# Designing a minibinder against the strand face of a TubC-type docking domain

A tryptophan stands out at this site: a broad aromatic side chain on a β-strand, with glutamates on the strands around it. A binder here has to satisfy greasy surface and negative charge side by side. The target is the TubC N-terminal docking domain-containing protein from Caldalkalibacillus, and the binder is a 94-residue minibinder. Docking domains of this kind generally help the subunits of large biosynthetic enzymes recognise one another.

Target sequence: MPDVADIIQQYTHMGYVLKTDGFRLGVPKQMPREQAELLFQHKREVIAHLCDRQAKQAGFVIGVPGEIYFATVRRAIGYEMTVYMERQETTWQVWRETYTKGKPTATKDIYKGTSFTTALQKAIRYIQAVRR

Starting binder sequence: ALEELRRIAEFFRERGERFGILYSILMNFIGTTSERAAYKMFKGLLRFALDYYPDDEELRRLAEEAERRATRENIAEELLRVLEYFVERARREE

Folding the sequences together gives this model.
């Protein structure tokens, strides 16, 4: 099985821009049919790699490739928050869990929608707002 | 089982240059209140462990068995079985 990361890097070097919402893979119209078919043959892995790369660049830990990412914000001793991004059947869900010493975990939904990029931006902005 | 998993997390933390990703995922498995996220992190931990020792057939057998047996009630015990083997394997390399 070819290494998906190497294939993606090769196509990116050639100038092809690959896109995904976390469920579908978008390739440029000018991509030769054989190359596009190879990517779609490994669609799940290609999508996961593209999502992983964006999440990692934004400072998230890859819990499961293409499926769940998280980032922890430690605000004080005994006070932490983790933001989760999870791929569900048709949507991305973003929520946070706050861990305060001596208190039950508090949860809050942040976003639910069909676009990975939107979910990631919502997660980043929530973290930025909490850090201020 | 959670107490034993915390001790394993400490093993990973002490060796964070190599096992930092396992530490991060394990602590989130232990801490999250989401059963769905915990199950995904359980599967992720099994797969990351296999990546460290891809030719270890016993580790693969244990991971496959744990994934097959896991339920809401026993998922921490199933994870512990696999990670105890993993830690023992890692200690032998030291």

The tryptophan is the target's Trp95. Near it lie Glu86 and Glu97, while Gly63, Val64, Ile68 and Phe70 offer a mostly nonpolar surface. The starting binder meets the site with helix 2, helix 3 and the loop between them. Its Arg36 and Lys40 face the acidic residues, and its Ile25 and Met41 cover the nonpolar ones.

Both the structures and the outcomes below are computed, with each predicted interface scored by software; nothing here is measured. Each variant is compared with the baseline, the best design so far.

## p.Gly31Tyr

Gly31 ends helix 2 of the binder, with only slight contact to the target's Glu97 and Tyr99. The swap puts a large aromatic side chain there.

Judged against the baseline, p.Gly31Tyr is predicted to confer essentially no change in binding to the target. The baseline stays as it is. Tyr31 now rests against Tyr99 and Gly102, but the contacts don't explain why this added surface brings no benefit.

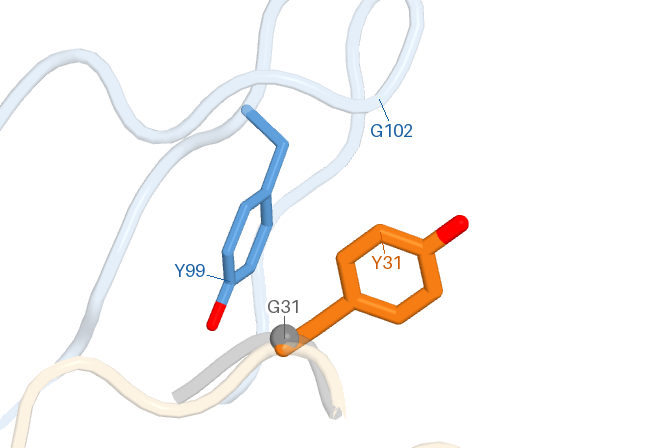
Close-up of p.Gly31Tyr with the target's Tyr99 and Gly102; the old side chain is gray, the new one orange and the target's residues blue. These views use one predicted model apiece and draw its polar contacts as dashes; the text follows the consensus of the predictions, so the two can differ.

## p.Ser34Leu

Ser34 sits in the loop before helix 3, just within reach of the target's Trp95 and Glu97. The swap trades a small polar side chain for a bulkier, greasy one.

If p.Ser34Leu goes ahead, the baseline is predicted to remain by far the better binder of the target, so the swap is dropped. The model does not place this variant reliably, and no new contacts can be read. Leucine's size and lack of polarity may suit the spot beside Glu97 poorly.

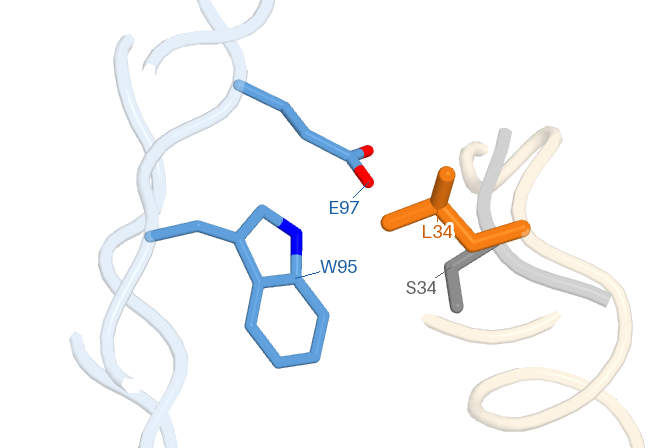
Close-up of p.Ser34Leu, laid onto the baseline's pose, with the target's Trp95 and Glu97.

## p.Ala37Tyr with p.Lys40Gln

Both residues are on helix 3. Ala37 lies against the target's Trp95. Lys40 forms salt bridges with Glu67 and Glu86 and hydrogen-bonds to the backbone of Arg87.

Record for p.Ala37Tyr with p.Lys40Gln. Predicted outcome: a plain loss of affinity. The baseline is kept. The binder shifts, and Tyr37 reaches Ile68, Phe70 and Tyr84, while Gln40 touches Ile68 and hydrogen-bonds to Glu86. Elsewhere, Asn28 loses its hydrogen bond to Tyr84 and Thr32 its bond to Glu97, though Ser34 gains one to Glu97. Neutral glutamine cannot replace lysine's salt bridges, which probably contributes, but the two swaps cannot be separated.

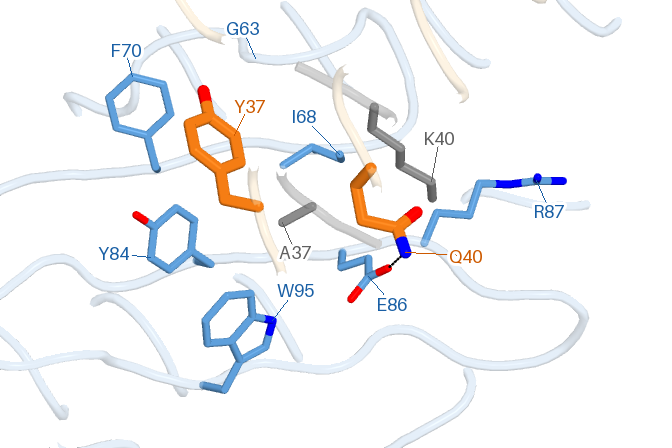
Close-up of p.Ala37Tyr and p.Lys40Gln with the target's Ile68, Phe70, Tyr84, Glu86 and Trp95.

## p.Arg36Leu

Arg36, on helix 3, makes a salt bridge with the target's Glu86 and a hydrogen bond to Gln93. Leucine is shorter and uncharged.

Judged against the baseline, p.Arg36Leu is predicted to confer plainly diminished binding to the target, and Arg36 stays. Leu36 keeps no lasting contact with the target. The likely reason is the lost charge pairing with Glu86.

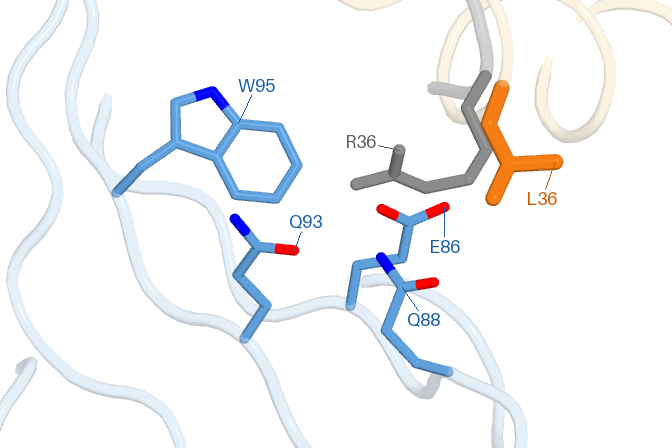
Close-up of p.Arg36Leu with the target's Glu86, Gln88, Gln93 and Trp95.

## p.Ile25Lys

Ile25, on helix 2, lies against the target's Gly63 and Phe70. The swap brings a positive charge to this nonpolar patch.

If p.Ile25Lys goes ahead, the baseline is predicted to be the better binder of the target by a wide margin. Ile25 is retained. The variant's placement is too uncertain to show what Lys25 does, but burying a charge against nonpolar surface is probably costly.

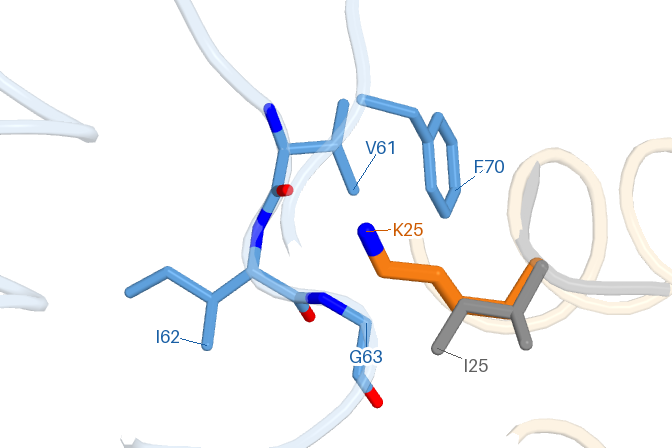
Close-up of p.Ile25Lys, laid onto the baseline's pose, with the target's Val61, Ile62, Gly63 and Phe70.

## p.Ile21Ala with p.Ala37Leu

Ile21, on helix 2, grazes the target's Val61 and Ile62; Ala37 lies against Trp95. This variant trims the first side chain and enlarges the second.

Record for p.Ile21Ala with p.Ala37Leu. Predicted outcome: a large loss of affinity. Neither swap is carried forward. With no dependable pose, the contacts give no explanation, and the loss cannot be assigned to either position.

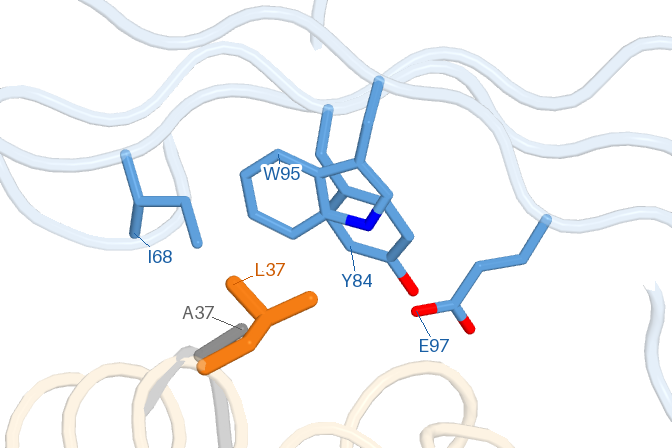
Close-up of p.Ala37Leu, laid onto the baseline's pose, with the target's Ile68, Tyr84, Trp95 and Glu97.

## p.Arg36Phe

This swap returns to Arg36, the partner of the target's Glu86 and Gln93, and offers an aromatic ring in place of the charge.

Judged against the baseline, p.Arg36Phe is predicted to confer greatly diminished binding to the target. The baseline keeps its arginine. The pose is not trustworthy enough to list new contacts. Phenylalanine has size but no charge, so it cannot pair with Glu86.

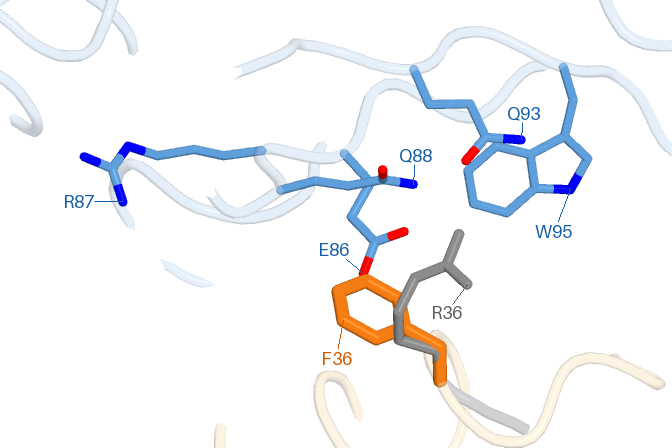
Close-up of p.Arg36Phe, laid onto the baseline's pose, with the target's Glu86, Arg87, Gln88, Gln93 and Trp95.

## p.Arg36Ala

Here Arg36 is cut back to a methyl group, removing the side chain that holds the target's Glu86 and Gln93.

If p.Arg36Ala goes ahead, the baseline is predicted to be much the better binder of the target, and it remains in place. Ala36 holds no stable contact with the target. As with the other neutral residues here, the missing salt bridge is the probable cause.

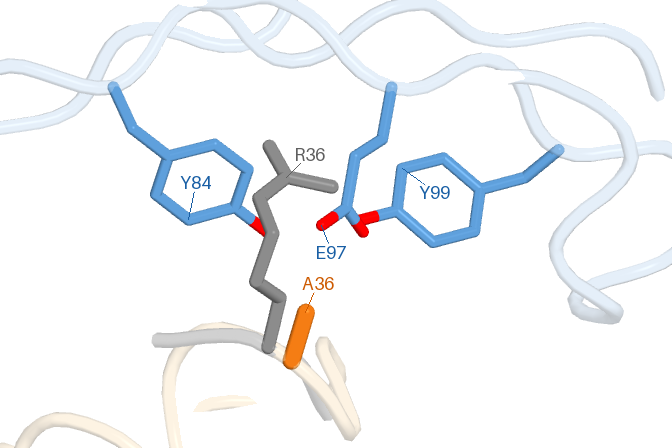
Close-up of p.Arg36Ala, with the old binder laid onto the new pose, and the target's Tyr84, Glu97 and Tyr99.

## p.Thr32Tyr with p.Arg36Ser

Thr32, in the loop, hydrogen-bonds to the target's Glu97. Arg36 again provides the salt bridge to Glu86. The variant enlarges one residue and shortens the other to a small, neutral one.

Record for p.Thr32Tyr with p.Arg36Ser. Predicted outcome: a large loss of affinity. Both swaps are set aside. The interface is not modelled with confidence. Serine's lack of charge fits the pattern at position 36, but the share due to Tyr32 is unknown.

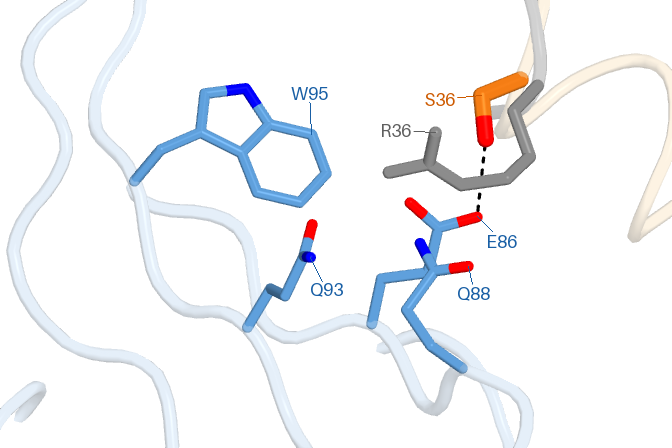
Close-up of p.Arg36Ser with the target's Glu86, Gln88, Gln93 and Trp95.

## p.Asn28His with p.Ser34Glu

Asn28, on helix 2, touches the target's Phe70 and Tyr84 and hydrogen-bonds to Tyr84. Ser34 lies near Trp95 and Glu97.

Judged against the baseline, p.Asn28His with p.Ser34Glu is predicted to confer plainly diminished binding to the target. The baseline is unchanged. His28 contacts Phe70, Thr82 and Tyr84 and bonds to Thr72, and Glu34 rests against Trp95, but Thr33 loses hydrogen bonding to Glu97. A new negative charge near Glu97 may be unfavorable, although the pair leaves this untested.

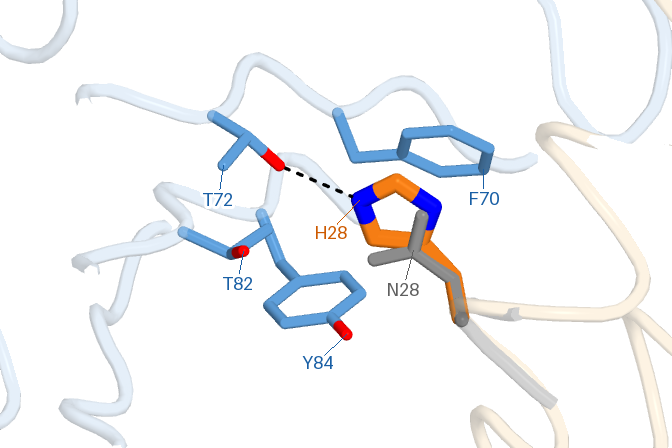
Close-up of p.Asn28His with the target's Phe70, Thr72, Thr82 and Tyr84.

## p.Ala37Lys

Ala37 is the small helix 3 residue against the target's Trp95. The swap makes it long and positively charged.

If p.Ala37Lys goes ahead, the baseline is predicted to be far and away the better binder of the target. Ala37 stays. No reliable contacts emerge for Lys37; a long charged chain is probably a poor stand-in for a small nonpolar one here.

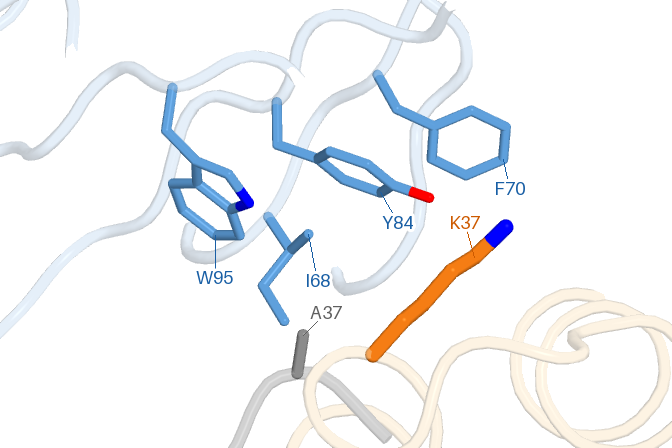
Close-up of p.Ala37Lys with the target's Ile68, Phe70, Tyr84 and Trp95.

## p.Ile25His with p.Lys40Glu

Ile25 covers the target's Gly63 and Phe70, and Lys40 bridges Glu67 and Glu86. One swap adds polarity; the other reverses a charge.

Record for p.Ile25His with p.Lys40Glu. Predicted outcome: a large loss of affinity. Neither swap is adopted. The pose is unreliable, but Glu40 would probably repel the two target glutamates that Lys40 pairs with. How much His25 adds is unclear.

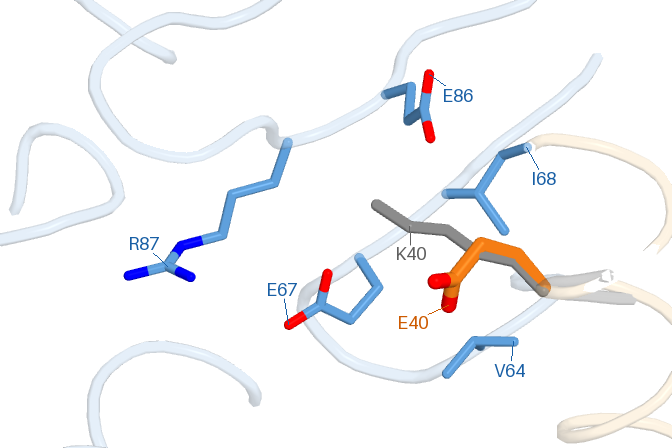
Close-up of p.Lys40Glu, laid onto the baseline's pose, with the target's Val64, Glu67, Ile68, Glu86 and Arg87.

## p.Ala37Ile

Ala37 is tried once more, now with a branched, nonpolar side chain in place of the methyl group that meets the target's Trp95.

Judged against the baseline, p.Ala37Ile is predicted to confer greatly improved binding to the target, and this variant becomes the new baseline. Ile37 touches Ile68, Tyr84, Glu86 and Trp95. The binder also shifts: Asn28 gives up its bond to Tyr84 and hydrogen-bonds to the backbone of Ile62 and Gly63, Ile25 moves from Gly63 to Pro65, and Thr32 lets go of Glu97. Added nonpolar contact probably helps, but the shift may matter as much.

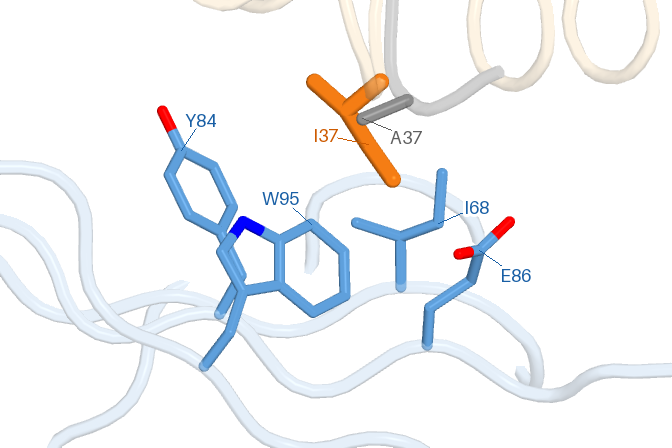
Close-up of p.Ala37Ile with the target's Ile68, Tyr84, Glu86 and Trp95.

## p.Thr33His with p.Met41Phe

In the new baseline, the loop residue Thr33 touches and hydrogen-bonds to the target's Tyr99. Met41, on helix 3, covers Val64, Ile68 and Phe70. Both swaps introduce rings.

If p.Thr33His with p.Met41Phe goes ahead, the baseline is predicted to be plainly outperformed as a binder of the target. Both swaps are carried forward. His33 meets Glu80 and Tyr99, and Phe41 keeps Met41's contacts while adding Gly63. An aromatic ring suits this nonpolar patch, though the two swaps arrive together and the credit stays shared.

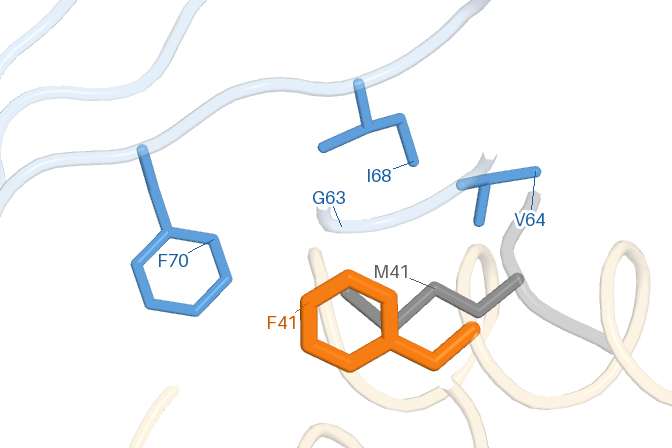
Close-up of p.Met41Phe with the target's Gly63, Val64, Ile68 and Phe70.

## p.Ile25Trp

Ile25 now lies against the target's Pro65. The swap keeps the position nonpolar but makes it much larger.

Record for p.Ile25Trp. Predicted outcome: a large loss of affinity. Ile25 remains in the baseline. Trp25 reaches Val64, but Asn28 loses its bond to the backbone of Ile62 and its contact with Phe70, and Phe41 loses Ile68. Tryptophan is probably too bulky here and disturbs its neighbors.

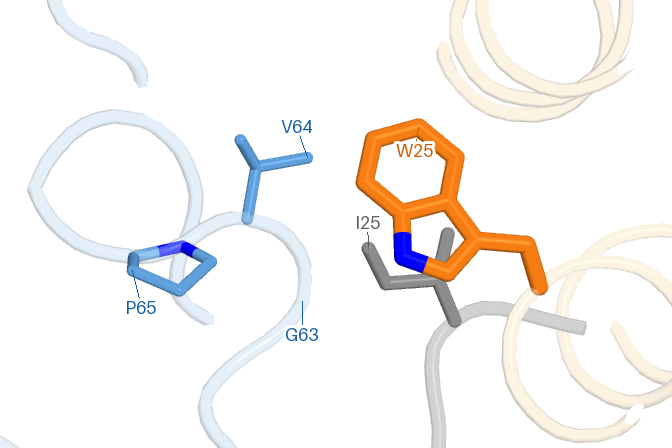
Close-up of p.Ile25Trp with the target's Gly63, Val64 and Pro65.

## p.Ile21Phe

Ile21 sits at the edge of the interface, only lightly in contact with the target's Pro65. Phenylalanine offers more surface.

Judged against the baseline, p.Ile21Phe is predicted to confer plainly diminished binding to the target, so Ile21 is kept. Phe21 does gain firmer contact with Pro65, and the contacts don't account for the loss.

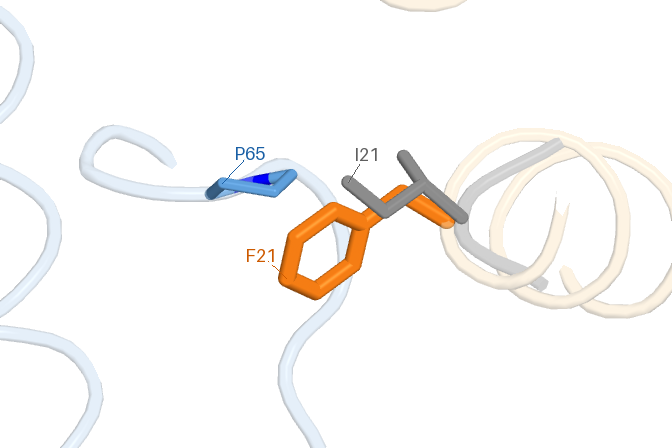
Close-up of p.Ile21Phe with the target's Pro65.

## p.Ile37Ala

Ile37 touches the target's Ile68, Tyr84 and Trp95. This swap restores the original alanine while keeping His33 and Phe41.

If p.Ile37Ala goes ahead, the baseline is predicted to be plainly outperformed as a binder of the target, and the variant takes its place. Ala37 itself touches only Tyr84. Around it, Ile21 gains Pro65, Ile25 gains Val64 and Lys40 gains contact with Glu67, while Phe41 loses Val64. The smaller side chain may let its neighbors settle better.

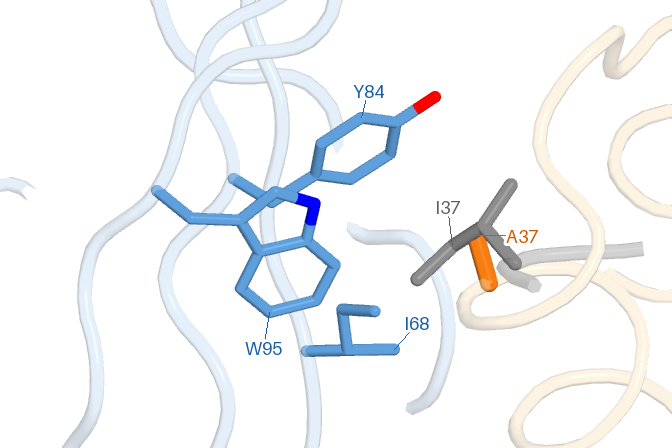
Close-up of p.Ile37Ala with the target's Ile68, Tyr84 and Trp95.

## The best design

This last variant is the overall best, and its predicted binding is far better than the starting design's. It differs from the start only by p.Thr33His and p.Met41Phe.

Final binder sequence: ALEELRRIAEFFRERGERFGILYSILMNFIGTHSERAAYKFFKGLLRFALDYYPDDEELRRLAEEAERRATRENIAEELLRVLEYFVERARREE

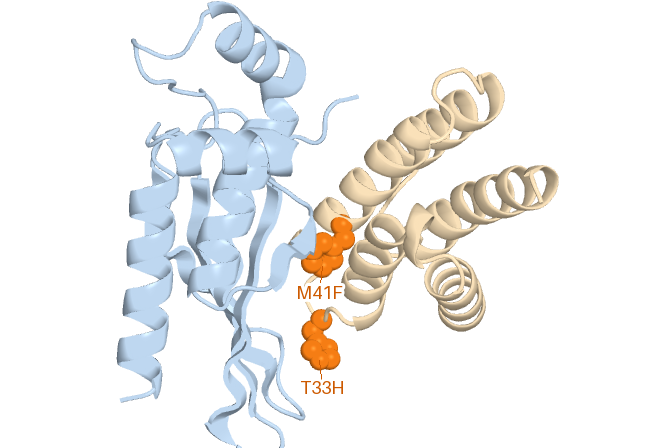
The whole final complex, with the target in pale blue, the binder in pale orange and the side chains that differ from the start as orange spheres.

## What this target wants from a binder

The predictions favor positive charge on helix 3 facing the target's acidic residues. Arg36 is the clearest case: leucine, phenylalanine and alanine each lose on their own, and serine loses alongside another swap. Lys40, between Glu67 and Glu86, looks similar, but both of its replacements come with a second swap.

Against the nonpolar patch, the predictions favor isoleucine at position 25, where lysine and tryptophan both fail alone: neither charge nor great bulk suits it. Phenylalanine at 41 looks good over Gly63, Ile68 and Phe70, with the credit shared with His33. At 21, isoleucine is preferred to phenylalanine.

Position 37 depends on its surroundings. Isoleucine is favored in the starting design and alanine once His33 and Phe41 are present, while lysine is to be avoided. Asn28 is worth keeping for its hydrogen bonds to the backbone of Ile62 and Gly63, though histidine is tested there only with Glu34. Ser34 is best left small and polar, since leucine is strongly disfavored. Position 31 tolerates glycine or tyrosine equally.